# Reshaping a nanobody against a helix-turn-helix protein

Our target is a bacterial helix-turn-helix type 11 domain-containing protein.

Target sequence: MELESSEKSSEKIQSLMRRNPLATIQEMATDLGVSTRAIEKQIAKLKEAGQITRIGPDKGGHWKVMASPKKI

Starting nanobody, numbered sequentially along the chain: QVQLQESGGGLVQPGGSLRLSCAASGRSSSIYRDGWFRQAPGKGREFVASIGSITGTTDYTDSVKGRFTISRDNAKNTMYLQMNNLKPEDTATYYCARYDTGALPFSASKYDHWGQGTQVTVSS

The predicted pose of the binder on its target:
Amino acid sequence: MELESSEKSSEKIQSLMRRNPLATIQEMATDLGVSTRAIEKQIAKLKEAGQITRIGPDKGGHWKVMASPKKI
Amino acid sequence: QVQLQESGGGLVQPGGSLRLSCAASGRSSSIYRDGWFRQAPGKGREFVASIGSITGTTDYTDSVKGRFTISRDNAKNTMYLQMNNLKPEDTATYYCARYDTGALPFSASKYDHWGQGTQVTVSS
């Protein structure tokens, strides 16, 4: 239940990043209708799993969604 | 600034259907959340449904799940609320609203732009 909801949020974050690599945490929260804390948690999980990375600085950088999450 | 205009309200029998539209014009960011709210006479404004501009992620209040569907046509800059199996308790003025993070600081729980409302009356 909660696990399935978390996995769906993770997929939606990646989709949003593909379409809008410059999206901020706040903008992701707005689009998905969730808190910024929820977005930050999902981003941390996605980074740990090697599914996303940040390109460039915190300000002015962008998100990259990895094409193949094979590491695990 | 964005301007919102609702349409599609009317009088309908219980069990009937209506489709509300919310046409948006003017300037807004590309990432926002649109929603429908309703207010019956003598009651507070109640959240009905919302949809994100990019992912199309939806949220609904429990009393309308399975009966109402929110959708969006980005080419027309128009949001819709398809209301099926309408009940007398759905009678209200329906408002569309937009939350646009690019326009306001993070006092964040309130939608910043509102339409004028459209009346929906469900009566036999």
């Amino acid at each position: 239940m909660e696990l399935e909801s978390s996995e769906k949020s993770s997929e939606k974050i990646q989709s949003l990043m593909r379409r809008n690599p410059l999206a901020t945490i706040q903008e992701m929260a707005t689009d998905l209708g969730v808190s910024t804390r929820a977005i930050e948690k999902q981003i941390a999980k996605l980074k740990e799993a090697g599914q996303i990375t940040r390109i460039g600085p915190d300000k002015g950088g962008h998100w990259k969604v990895m094409a193949s999450p094979k590491k695990i | 600034q964005v301007q919102l205009q609702e349409s599609g309200g009317g009088l309908v029998q219980p069990g009937g259907s209506l489709r509300l539209s919310c046409a948006a014009s003017g300037r807004s960011s590309s990432i926002y959340r649109d929603g429908w709210f309703r207010q019956a006479p003598g009651k507070g404004r109640e959240f009905v449904a919302s949809i994100g501009s990019i992912t199309g992620t939806t949220d609904y209040t429990d009393s309308v799940k399975g009966r109402f569907t929110i959708s969006r046509d980005n080419a027309k800059n128009t949001m819709y609320l398809q209301m099926n199996n309408l009940k007398p308790e759905d009678t209200a003025t329906y408002y569309c609203a937009r939350y646009d993070t690019g326009a306001l600081p993070f006092s964040a729980s309130k939608y910043d732009h509102w339409g004028q409302g459209t009346q929906v009356t469900v009566s036999s």

Every structure and binding effect we discuss is a computed prediction, not a laboratory measurement.

## 1. S30Y/I31T

We begin in the binder's CDR1 with S30Y/I31T, which scores far below the starting design, our first baseline. There, binder I31 rests against target N20 and E27, while S30 only grazes N20. The mutant has no reliable pose. Lost isoleucine packing or tyrosine's bulk could be responsible, and we cannot separate them.

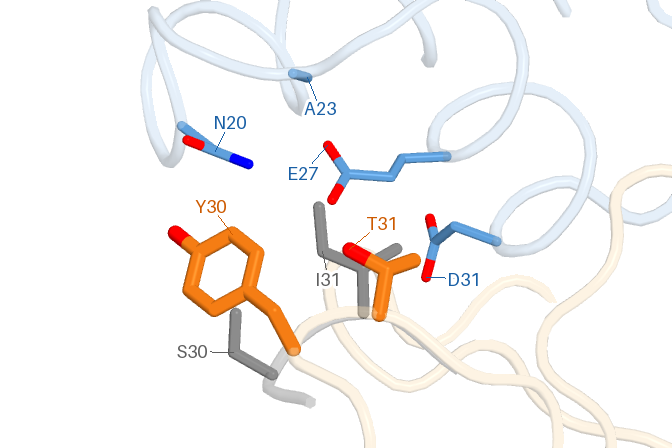
S30Y/I31T near target N20, A23, E27 and D31, with old side chains gray, new ones orange and target residues blue. Throughout, dashed lines are the polar contacts of just the one model drawn; the description keeps to bonds found in a majority of the models.

## 2. S53D

S53D, in CDR2, is favored by the calculation and becomes the baseline. Either residue hydrogen-bonds to target D31 through its backbone, so the local contact explains little. The gains lie elsewhere: binder I31 adds packing against target D31 and a backbone hydrogen bond to E27, and the backbone of binder D100 bonds to target Q26. Perhaps aspartate changes how the loops settle.

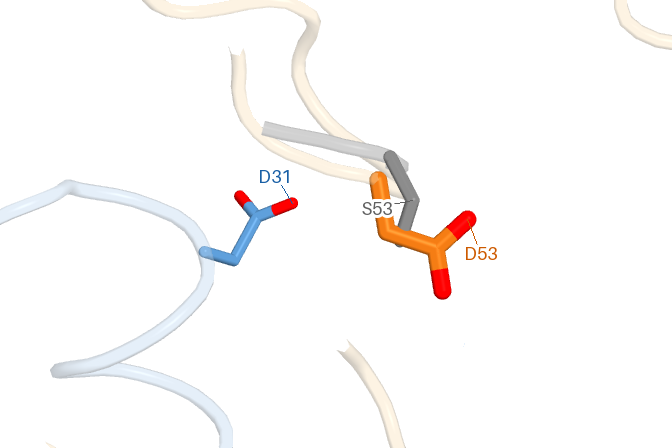
S53D beside target D31.

## 3. T55K

Staying in CDR2, T55K is predicted to be strongly deleterious. Binder T55 lies against target L16, D31 and L32, hydrogen-bonding to D31 through both backbone and side chain. With lysine, no convincing complex emerges. You might expect D31 to welcome a positive charge, but the leucines probably make poor neighbors for it.

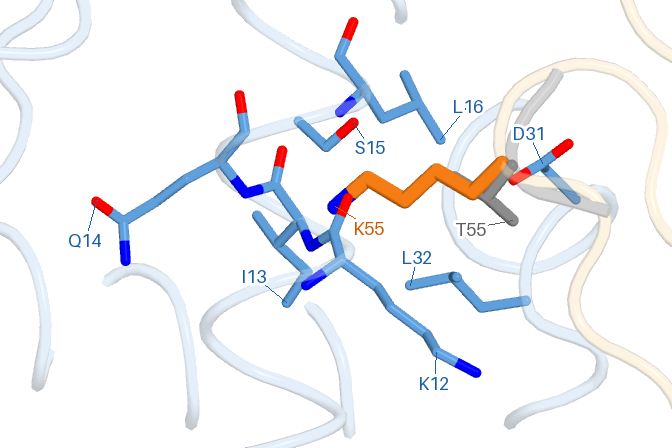
T55K overlaid on the baseline pose, near target K12, L16, D31 and L32.

## 4. T101N

The calculation heavily disfavors T101N, in CDR3. Binder T101 only brushes target Q26 and T30, yet the mutant cannot be placed with confidence. Such faint contacts do not explain so large an effect.

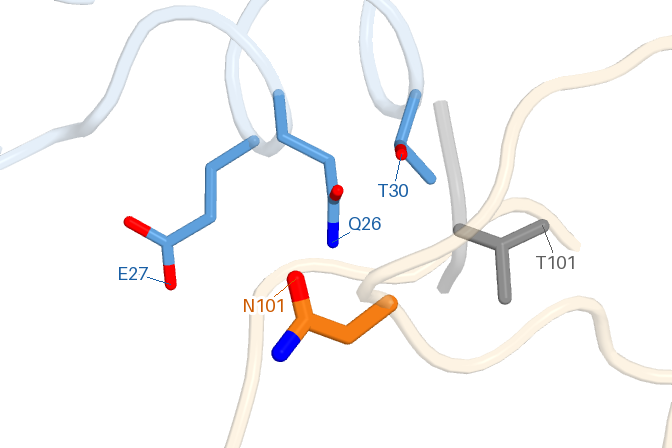
T101N overlaid on the baseline pose, near target Q26, E27 and T30.

## 5. L104Y

Further along CDR3, L104Y scores below the baseline. Leucine contacts target V34 and S35, whereas tyrosine sits against G33 and V34. Binder P105 loses its contact with target G33, and binder D100 its bond to target Q26. The larger ring may displace its own loop.

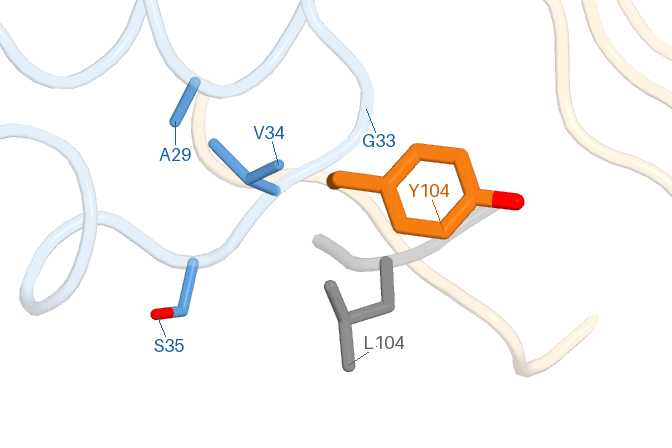
L104Y with target A29, G33, V34 and S35.

## 6. R33T

R33T, in CDR1, is strongly disfavored. Binder R33 lies against target T30 and G33 and hydrogen-bonds to the backbone of target D31. Threonine is presumably too short to do the same, and the mutant's placement becomes uncertain.

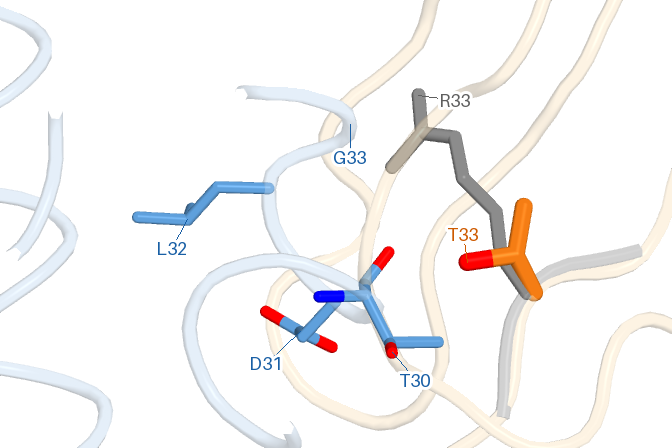
R33T overlaid on the baseline pose, near target T30, D31, L32 and G33.

## 7. S30F/G102A

Now take S30F/G102A, which scores far below the baseline and yields no dependable pose. Binder S30 only skims target E27, while the backbone of binder G102, in CDR3, hydrogen-bonds to target T30. A methyl group could obstruct that close approach, or phenylalanine could fit poorly beside the glutamate.

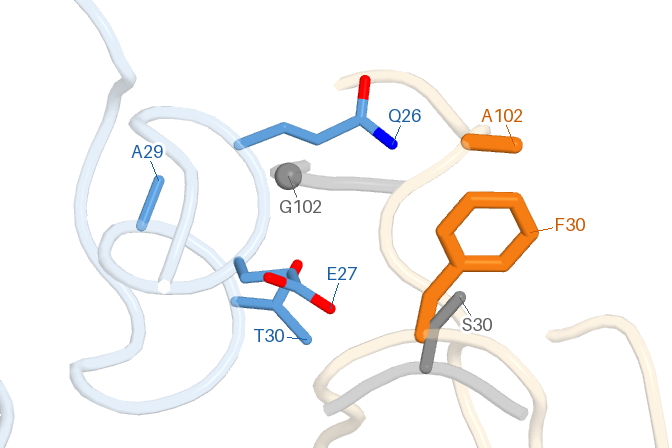
S30F/G102A overlaid on the baseline pose, near target Q26, E27, A29 and T30.

## 8. I54H

Back in CDR2, I54H is predicted to be highly deleterious. Binder I54 nestles against target R19 and D31, and its backbone hydrogen-bonds to both. With histidine, we get no trustworthy arrangement. A branched aliphatic side chain may seat this backbone better than a polar ring does.

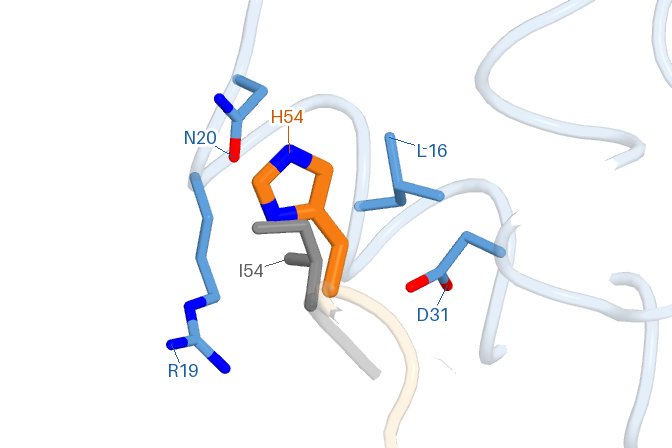
I54H overlaid on the baseline pose, near target L16, R19, N20 and D31.

## 9. S30T/Y32F

The CDR1 pair S30T/Y32F is disfavored by the calculation. Both positions keep their marginal contacts, 30 with target E27 and 32 with target T30 and D31. However, binder I31 loses its packing against target N20 and its bond to E27, and binder D100 releases target Q26. The effect looks indirect, and we cannot assign it to either replacement.

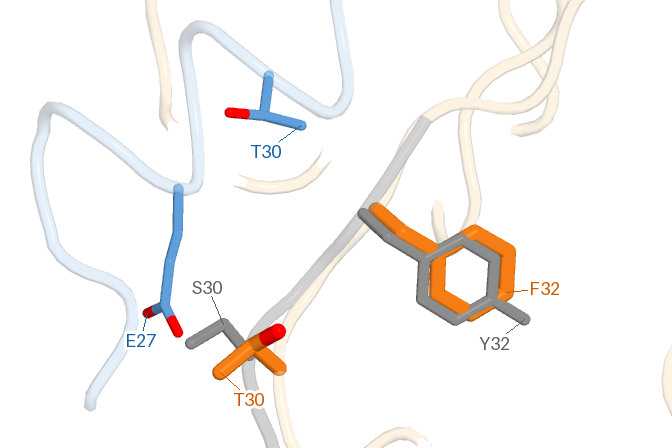
S30T/Y32F with target E27 and T30.

## 10. I54A/T55G

I54A/T55G scores far below the baseline, with no credible binding geometry. Together, the original CDR2 residues cover target L16, R19, D31 and L32. Trimming both probably removes much of that packing, and glycine may also loosen the backbone that bonds to D31.

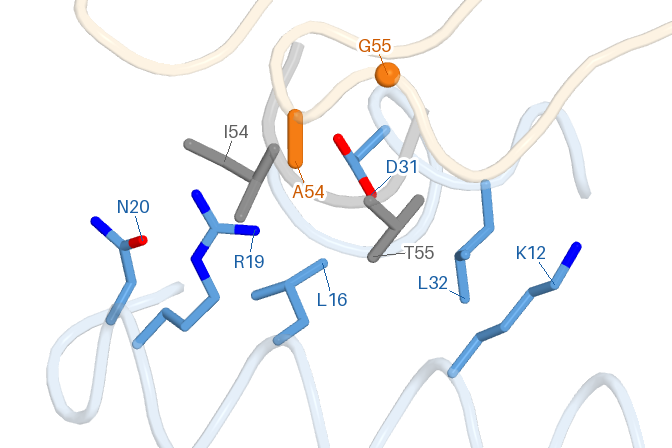
I54A/T55G overlaid on the baseline pose, near target L16, R19, D31 and L32.

## 11. T55I/A103G

T55I/A103G is predicted to be beneficial, and we carry it forward with S53D. Binder I55 gives up threonine's side-chain hydrogen bond to target D31, keeps the backbone one, and packs against S15, L16 and L32. Binder T57 loses contact with L32.

In CDR3, binder A103 has no stable contact, but G103 bonds backbone to backbone with target V34. Isoleucine plausibly suits the leucines, and glycine may let the main chains meet. Either or both could account for the gain.

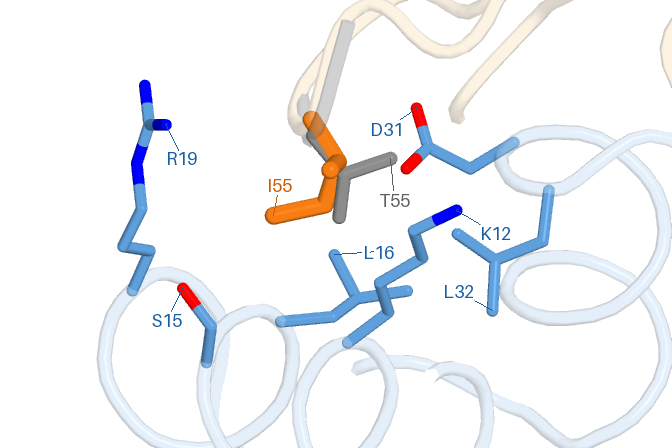
T55I among target K12, S15, L16, R19, D31 and L32.

## 12. P105E

Against this new baseline, P105E in CDR3 is strongly disfavored. Proline rests on target G33, whereas glutamate finds no lasting partner. Packing also disappears between binder I31 and target N20, binder I54 and target L16, and binder L104 and target V34. Proline's rigidity may help orient the wider interface.

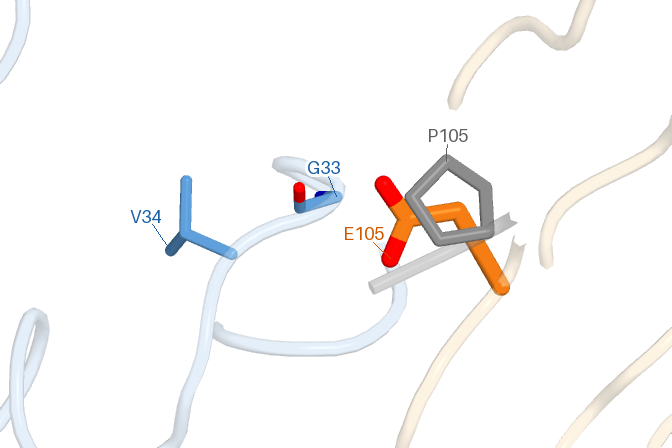
P105E beside target G33 and V34.

## 13. S30T/D100T

S30T/D100T scores above the baseline and takes its place. Binder T30 now hydrogen-bonds to target E27, which serine hardly reaches. In CDR3, T100 retains aspartate's backbone bonds to target Q26 and T30. Binder I55 gains contact with target K12, although binder I31 and L104 lose their packing against target N20 and V34, respectively.

It is tempting to credit the new bond, but remember that S30T does not form it in mutant 9. Its value may depend on context, and removing the charge at position 100 could also matter.

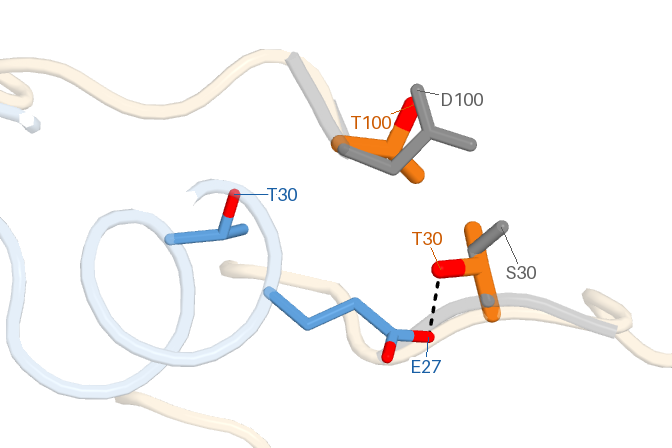
S30T/D100T with target E27 and T30.

## 14. Y99F

Y99F, in CDR3, is predicted to be roughly neutral, so we keep tyrosine. Either ring lies against target T30, suggesting that the hydroxyl contributes little.

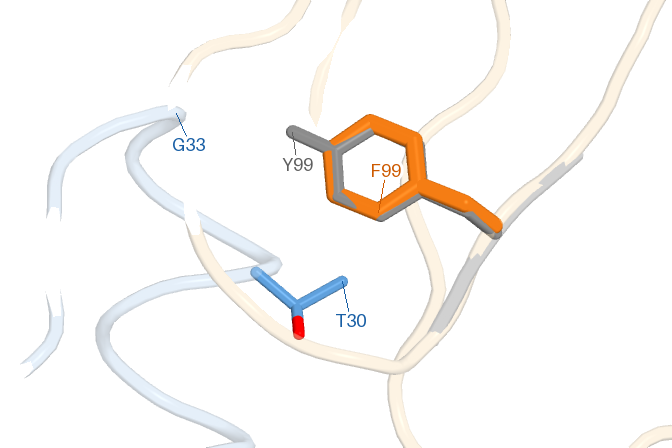
Y99F beside target T30 and G33.

## 15. L104I

L104I scores about level with the baseline, and leucine stays. By now, binder L104 only grazes target G33 and V34. Isoleucine does likewise and brushes S35, while binder I55 loses contact with target K12. This edge seems to accept either aliphatic shape.

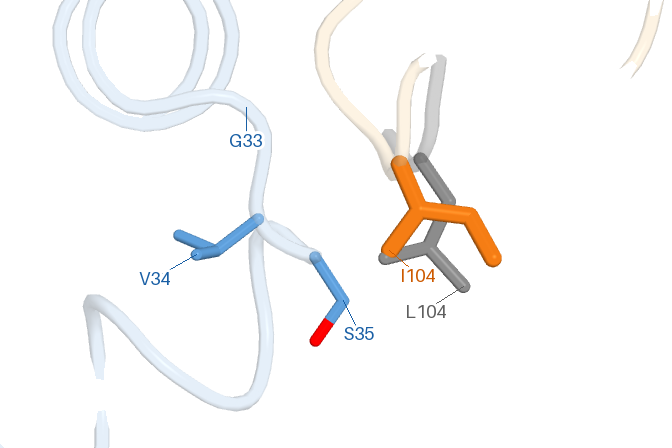
L104I with target G33, V34 and S35.

## 16. Y99M/T101Y

The calculation disfavors Y99M/T101Y, so the baseline stands. Binder M99 still contacts target T30, and binder Y101 gains a backbone hydrogen bond to target Q26. But binder T100 loses its bonds to target Q26 and T30, and binder G103 its bond to target V34. Together, the replacements appear to pull CDR3 out of register.

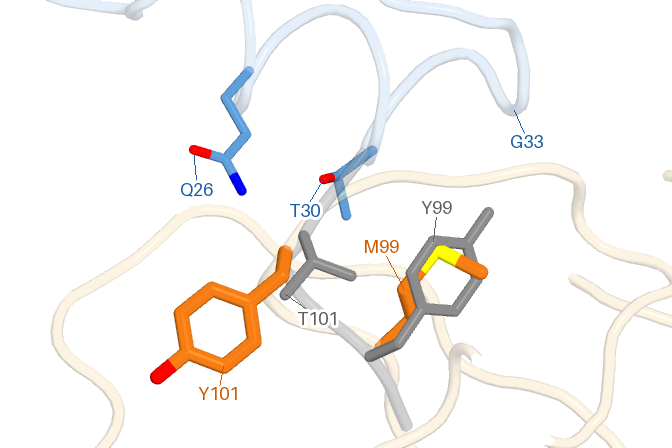
Y99M/T101Y with target Q26, T30 and G33.

## What this target wants

Our best design is mutant 13, which carries S30T/S53D/T55I/D100T/A103G. It scores far above the start, with moderate confidence in its predicted interface.

Final sequence: QVQLQESGGGLVQPGGSLRLSCAASGRSSTIYRDGWFRQAPGKGREFVASIGDIIGTTDYTDSVKGRFTISRDNAKNTMYLQMNNLKPEDTATYYCARYTTGGLPFSASKYDHWGQGTQVTVSS

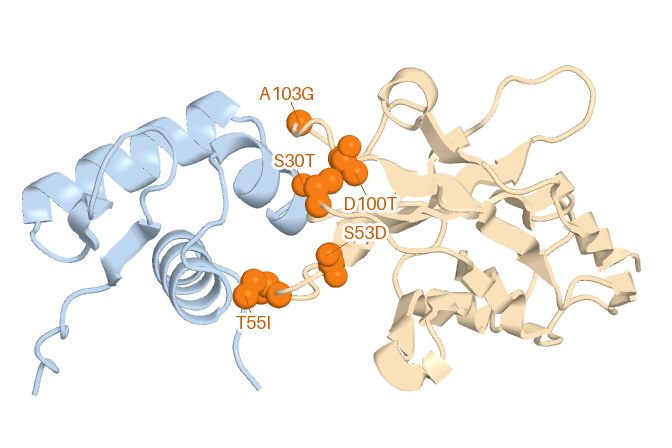
The final complex, with the target pale blue, the binder pale orange and side chains that differ from the start as orange spheres.

So what should you take away? The predictions favor a binder whose CDR2 backbone, at positions 53 to 55, hydrogen-bonds to target D31. They prefer aspartate at 53, and branched, uncharged side chains at 54 and 55 over the target surface around L16, R19 and L32. In CDR1, they favor the long arginine at 33 reaching the target backbone, and the best design sets binder T30 and I31 against target E27.

In CDR3, they favor backbone bonds from binder T100, G102 and G103 to target Q26, T30 and V34, with proline at 105 against target G33. Position 99 accepts tyrosine or phenylalanine, and 104 accepts leucine or isoleucine. Bear in mind that the retained replacements at 30, 55, 100 and 103 are only tested in pairs.

The predictions argue against threonine at binder position 33, histidine at 54, lysine at 55, asparagine at 101, tyrosine at 104 and glutamate at 105. They also discourage trimming 54 and 55 together and, less certainly, an aromatic ring at 30.